Design review of a minibinder against retinoic acid receptor responder protein 2

The target was retinoic acid receptor responder protein 2 from Osteoglossocephalai.

Target sequence: MAAVLLWLFSLGALLYSSGAQKNYDDLPETYRKGVDLALKMVNSLSSVQHHFLFYKSVEKSATEPGFDVSYILHHFLLRATRCQKGTVETAGCQFRDDRPPIDCTVCYKTHRGEIEPEPKPYVHCIQKPALTVEMITERKQQCKKVHYNTGETIILGVSTG

Starting binder sequence: QELSEKEQLEALQAMMRELMRYIYENASSEELKKEQEEEADEFFDRLYDSDAPLSEKQAQYEAFMQKIKAQQ

All structures and changes in binding described here were computed, and none was measured.

The first mutant carried lysine in place of Met16, a residue in the binder's first helix that rested against the target's Gln127, Pro129 and Ala130. Its predicted binding trailed far behind that of the starting design, which was the current lead. The mutant could not be placed reliably on the target, so it had no new contacts to examine. A positive charge was probably hard to accommodate against this uncharged patch.

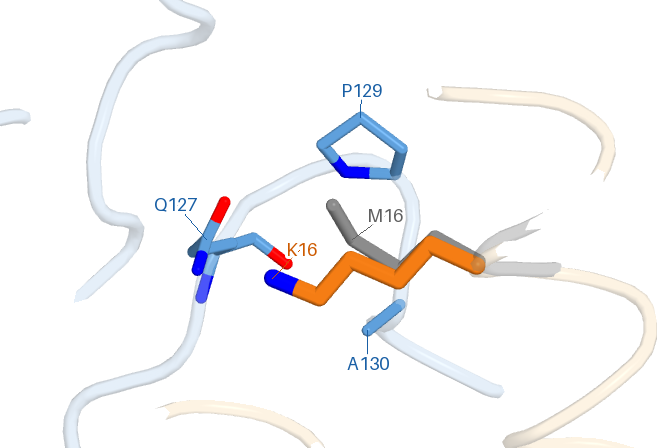
Lysine in place of Met16, overlaid on the starting pose near target Gln127, Pro129 and Ala130, with the old side chain gray, the new one orange and target residues blue. The close-ups each come from a single predicted structure, whose polar contacts are dashed; some don't hold up in repeat predictions, and the text doesn't count them.

In the binder's second helix, leucine was tried in place of Tyr48, which lay against the target's Arg99, Pro100 and Gln127. Introducing it sharply lowered the predicted affinity relative to the current lead, and no dependable model of the complex emerged. Leucine is hydrophobic but shorter than tyrosine and branched, which suggested that greasiness alone could not substitute for a flat ring.

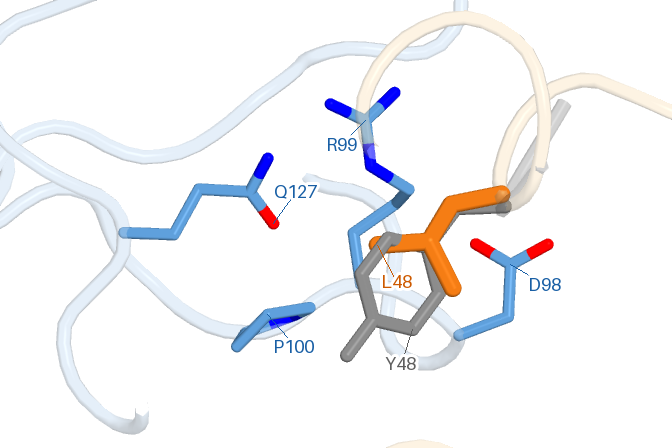
Leucine in place of Tyr48, overlaid on the starting pose beside target Asp98, Arg99, Pro100 and Gln127.

Another mutant had arginine in place of Tyr48, changing the same contact with target Arg99, Pro100 and Gln127. In the prediction it looked like a far worse binder than the current lead, and its position on the target was uncertain. Besides losing the ring, it would have brought a positive charge close to the target's Arg99, where repulsion was likely.

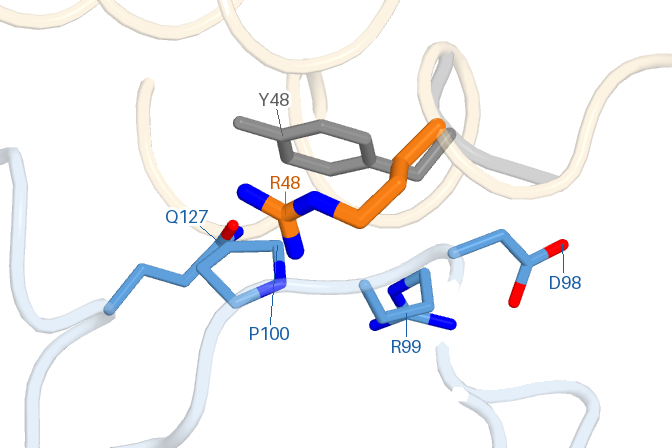
Arginine in place of Tyr48, superimposed on the starting pose with target Asp98, Arg99, Pro100 and Gln127.

Next came tyrosine in place of Met20, which reached from the first helix to the target's Ile126, Ala130 and Met135. It badly hurt predicted binding compared with the current lead, leaving no trustworthy bound arrangement. Methionine can bend to fit among nonpolar neighbours, and a rigid ring with a polar tip may have been too bulky for that space.

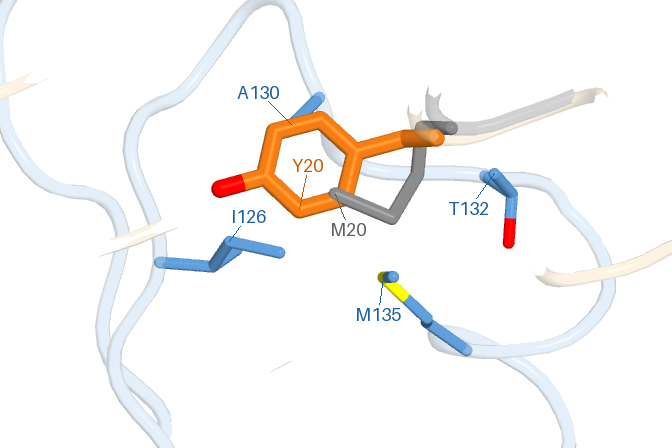
Tyrosine in place of Met20, overlaid on the starting pose near target Ile126, Ala130, Thr132 and Met135.

Aspartate in place of Met20 altered the same contact with target Ile126, Ala130 and Met135. Computed binding fell far short of the current lead's, and the way the two proteins met was unresolved. A short carboxylate would probably have given up methionine's packing while paying to shed water beside nonpolar side chains.

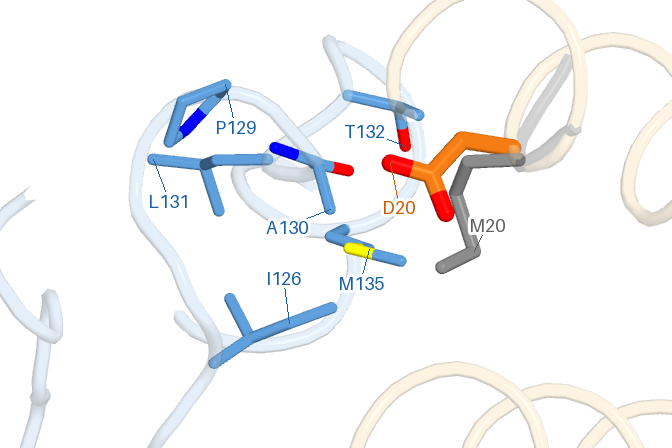
Aspartate in place of Met20, superimposed on the starting pose among target Ile126, Pro129, Ala130, Leu131, Thr132 and Met135.

Glutamine was then put in place of Tyr48, the binder's ring against target Arg99, Pro100 and Gln127. This substitution greatly reduced the expected affinity relative to the current lead, and the model did not settle on a credible complex. Because glutamine is neutral, the loss seemed to reflect the missing aromatic surface, with no need to invoke a clash of charges.

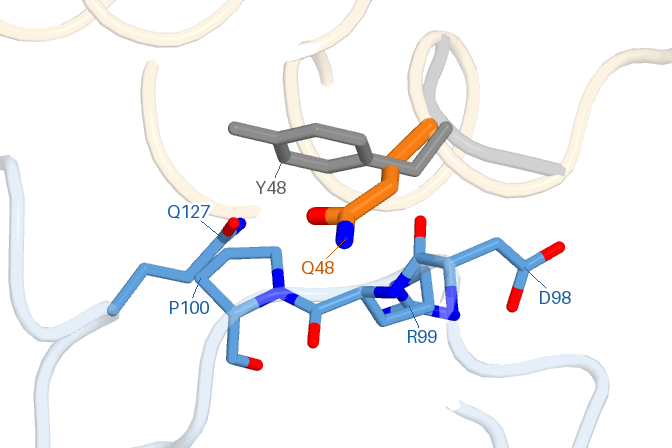
Glutamine in place of Tyr48, set onto the starting pose beside target Asp98, Arg99, Pro100 and Gln127.

Aspartate in place of Tyr48 put an acid where the ring had met the target's Arg99, Pro100 and Gln127. As modelled, this mutant looked like a much weaker binder than the current lead, with no reliable placement. An acid could in principle pair with target Arg99, but any such attraction apparently did not make up for the ring. The target's nearby Asp98 may also have repelled it.

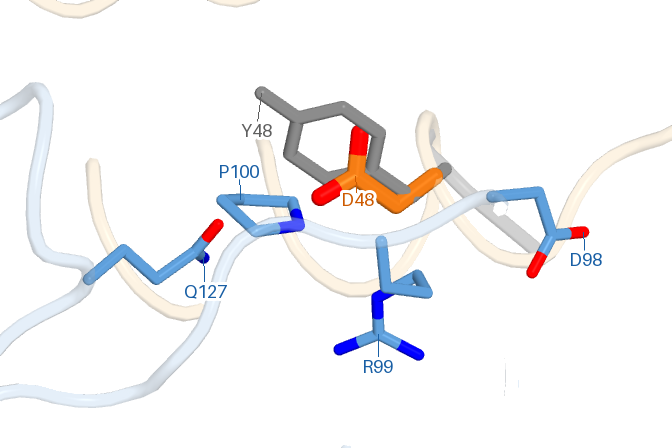
Aspartate in place of Tyr48, overlaid on the starting pose with target Asp98, Arg99, Pro100 and Gln127.

One position along, the substitution was isoleucine in place of Asp49, which hydrogen-bonded to the target's His50 and formed salt bridges with its Arg96 and Arg99. It severely weakened predicted binding against that of the current lead, and the bound geometry could not be trusted. Isoleucine can make none of those polar interactions, so this basic patch probably needed an acidic partner. The starting design remained the lead.

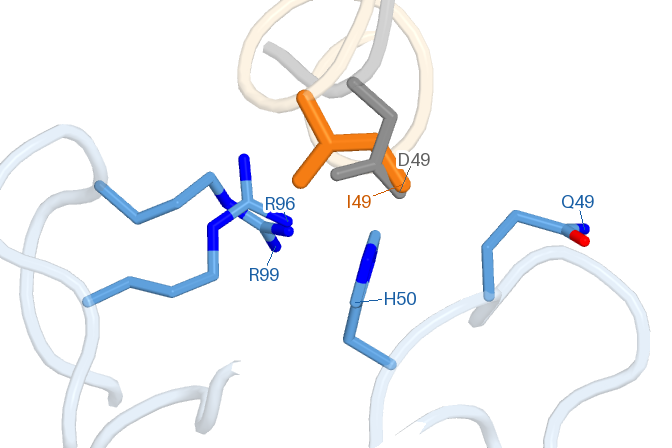
Isoleucine in place of Asp49, superimposed on the starting pose near target Gln49, His50, Arg96 and Arg99.

Back in the first helix, glutamate went in place of Gln13, which touched the target's Pro129. Predicted binding by this mutant far surpassed that of the current lead, and Glu13 was carried forward. The glutamate still touched Pro129. Elsewhere, binder Met20 gained contact with target Thr132, and binder Asp45 now met and hydrogen-bonded to target Ser47. The unchanged contact at position 13 did not explain so large a gain, though the added charge may have helped the binder seat better overall.

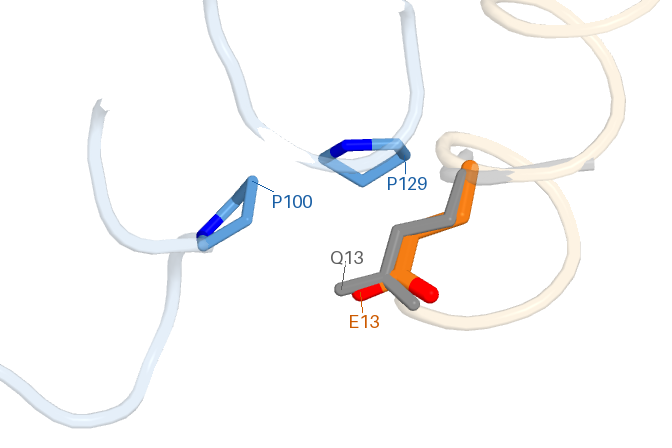
Glutamate in place of Gln13, with target Pro100 and Pro129.

On that background, glutamine was tried in place of Met16, whose target neighbours were Gln127, Pro129 and Ala130. Introducing it raised the computed affinity, and this mutant became the current lead. Gln16 stayed against Pro129 and Ala130 and formed a hydrogen bond to Gln127. Binder Leu9 gained contact with target Arg99, and binder Tyr24 with target Thr132. Meanwhile binder Met20 lost touch with target Thr132 and Met135, and binder Glu37 lost its hydrogen bond to target His124. The likely advantage was a neutral amide that offered a polar partner while keeping roughly methionine's reach.

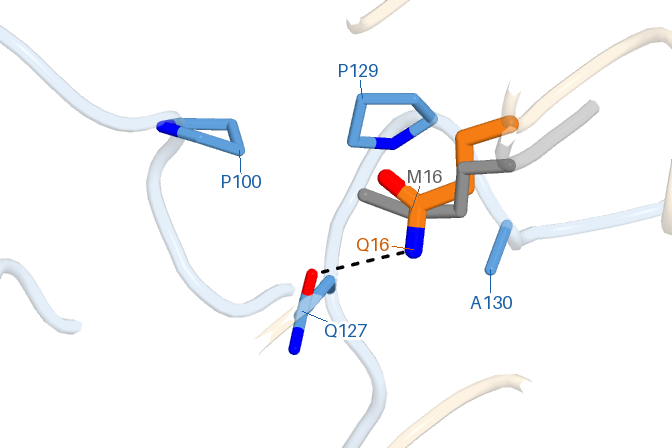
Glutamine in place of Met16, with target Pro100, Gln127, Pro129 and Ala130.

The following mutant had glutamate in place of Met20, which by then rested on the target's Ala130. It looked like a far poorer binder than the current lead in the prediction. Glu20 still reached Ala130, but binder Tyr24 lost its contacts with target Thr132 and Met135. Glutamate is close to methionine in length, so charge was the more plausible cause, perhaps by unsettling the packing one helical turn away.

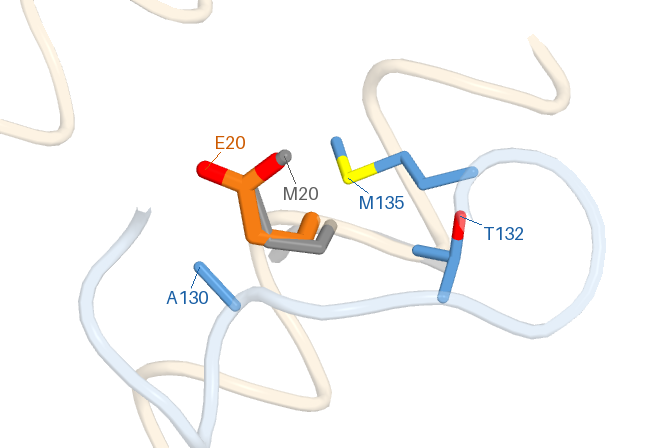
Glutamate in place of Met20, with target Ala130, Thr132 and Met135.

Then came tryptophan in place of Tyr48, which still lay against target Arg99, Pro100 and Gln127. It hurt modelled binding relative to the current lead. The indole kept the contacts with Arg99 and Pro100 but not the one with Gln127. An aromatic face thus seemed able to occupy the site, although the larger double ring probably fitted it less well.

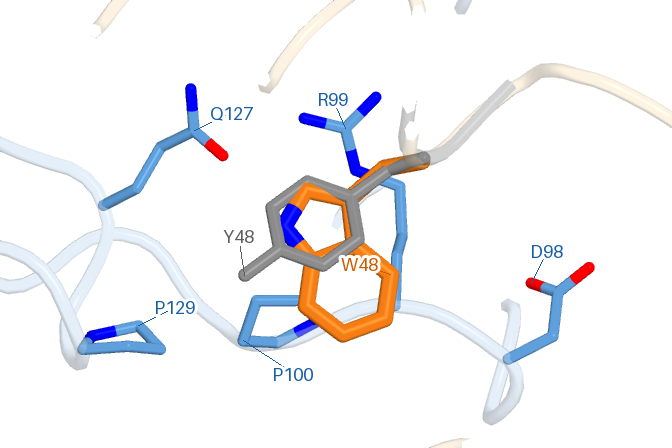
Tryptophan in place of Tyr48, with target Asp98, Arg99, Pro100, Gln127 and Pro129.

Isoleucine in place of Gln16 changed the residue that hydrogen-bonded to target Gln127 and leaned on Pro129 and Ala130. Binding by this mutant was predicted to trail that of the current lead, so Gln16 stayed. Ile16 preserved the packing against Pro129 and Ala130 but could not form the hydrogen bond. That loss was a likely cause, and the stiffer, branched shape may have contributed.

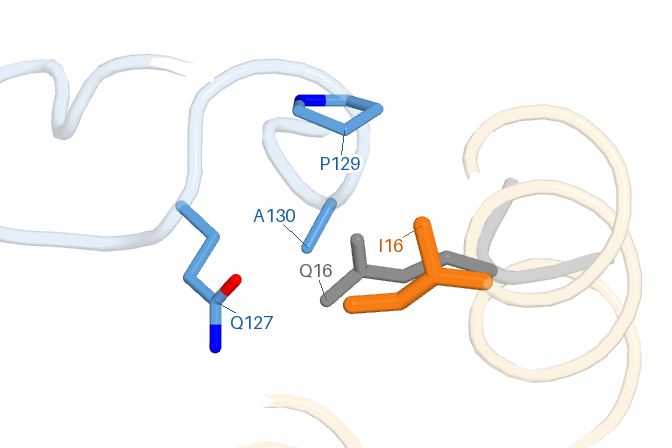
Isoleucine in place of Gln16, with target Gln127, Pro129 and Ala130.

At the adjacent position, leucine went in place of Arg17, another first-helix residue resting on the target's Pro129. The substitution lowered the expected affinity below that of the current lead. Leu17 only grazed the proline. Arginine's long side chain probably supplied reach that leucine lacked, although an effect of removing the charge could not be excluded.

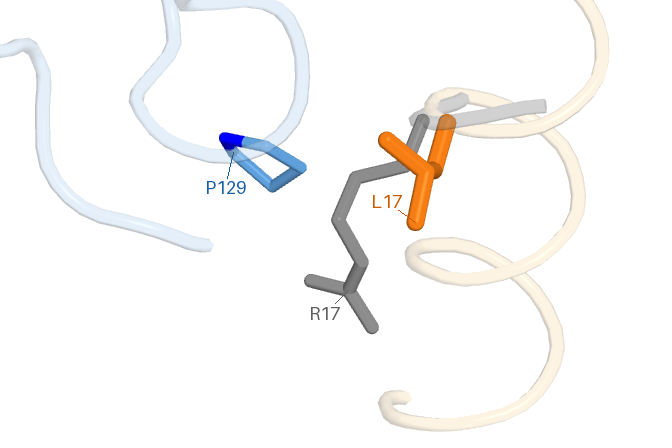
Leucine in place of Arg17, with target Pro129.

In the second helix, phenylalanine was put in place of Asp45, which formed a salt bridge with the target's Arg99. As modelled, the mutant looked like a better binder than the current lead, and it took over that role. The ring lay against the target's Leu45, Ser47, Val48, Phe52, Ile102 and Gln127. In exchange, binder Gln16 lost its hydrogen bond to target Gln127, binder Tyr48 lost contact with that same residue, and binder Asp49 lost its salt bridge to target Arg96. Covering a largely hydrophobic patch apparently outweighed both these losses and that of the salt bridge from Asp45.

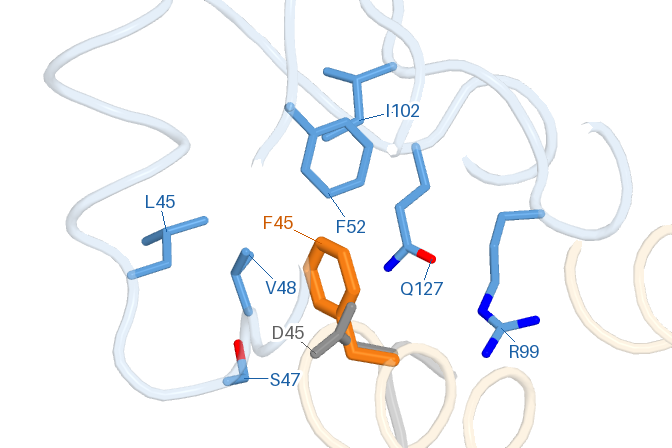
Phenylalanine in place of Asp45, with target Leu45, Ser47, Val48, Phe52, Arg99, Ile102 and Gln127.

The next substitution was phenylalanine in place of Leu9, which sat early in the first helix against target Asp98 and Arg99. It left predicted binding about level with the current lead's and was not kept. Phe9 held those contacts and also reached target Pro100. The extra contact brought no clear benefit, perhaps because this charged stretch of loop offered little more nonpolar surface to bury.

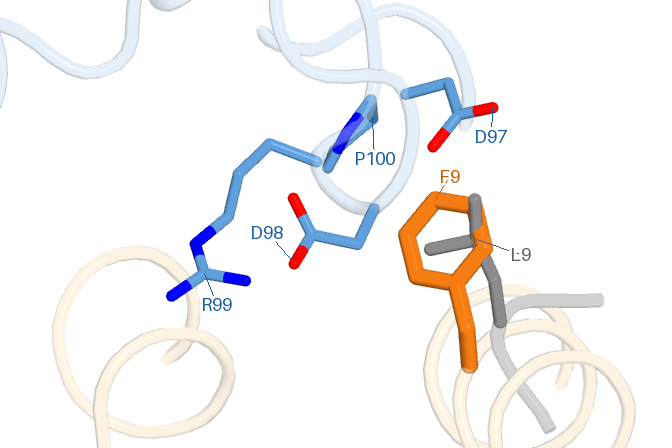
Phenylalanine in place of Leu9, with target Asp97, Asp98, Arg99 and Pro100.

Phenylalanine in place of Tyr48 removed the hydroxyl from a ring that now rested on target Arg99 and Pro100. Computed binding resembled that of the current lead, and tyrosine was retained. Phe48 made the same contacts. Together with the other substitutions here, this suggested that the six-membered aromatic ring mattered and that the hydroxyl was dispensable, at least with Phe45 in the binder.

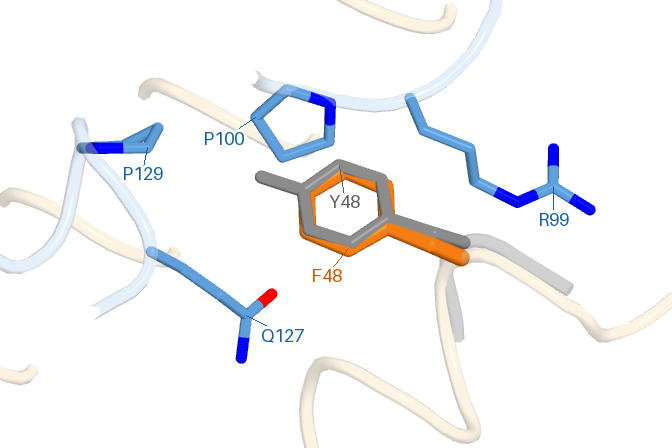
Phenylalanine in place of Tyr48, with target Arg99, Pro100, Gln127 and Pro129.

The best design overall carried glutamate in place of Gln13, glutamine in place of Met16 and phenylalanine in place of Asp45. It was predicted to bind far better than the starting design, and its interface was modelled with confidence.

Final binder sequence: QELSEKEQLEALEAMQRELMRYIYENASSEELKKEQEEEADEFFFRLYDSDAPLSEKQAQYEAFMQKIKAQQ

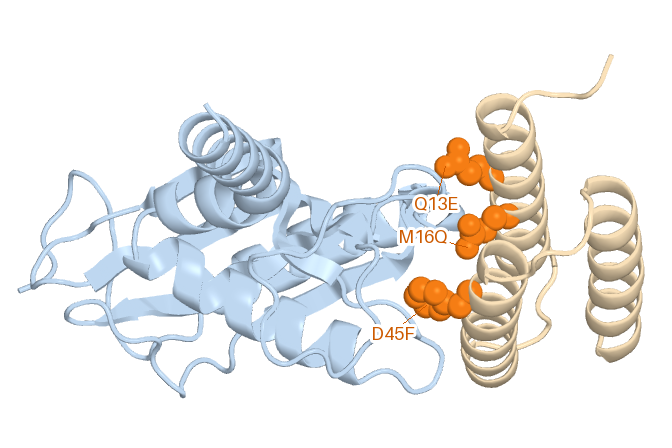
The whole final complex, with the target pale blue, the binder pale orange and the substituted side chains Glu13, Gln16 and Phe45 as orange spheres.

On the binder's second helix, the predictions favored aromatic packing backed by acidic residues. Phenylalanine at position 45 suited the hydrophobic patch around target Leu45, Val48, Phe52 and Ile102. Position 48 did best with tyrosine or phenylalanine against target Arg99 and Pro100, whereas tryptophan was worse and every nonaromatic replacement tried was far worse. Aspartate at position 49, paired with target Arg99, was strongly preferred to isoleucine. Binder Asp41 hydrogen-bonded to target Gln127 and binder Glu42 touched target Ser47, but neither was varied.

On the first helix, the predictions favored side chains long enough to reach target Pro129 and Ala130: glutamate at position 13, neutral glutamine at 16, arginine at 17 and flexible, nonpolar methionine at 20. Position 9 accepted either leucine or phenylalanine. In the final model, binder Arg21 formed a salt bridge with target Glu134, and binder Tyr24 lay against target Thr132, Glu134 and Met135, though their importance went untested. The choices to avoid on this helix, by the same predictions, were lysine at 16 and an acid or tyrosine at 20, followed by the less costly isoleucine at 16 and leucine at 17.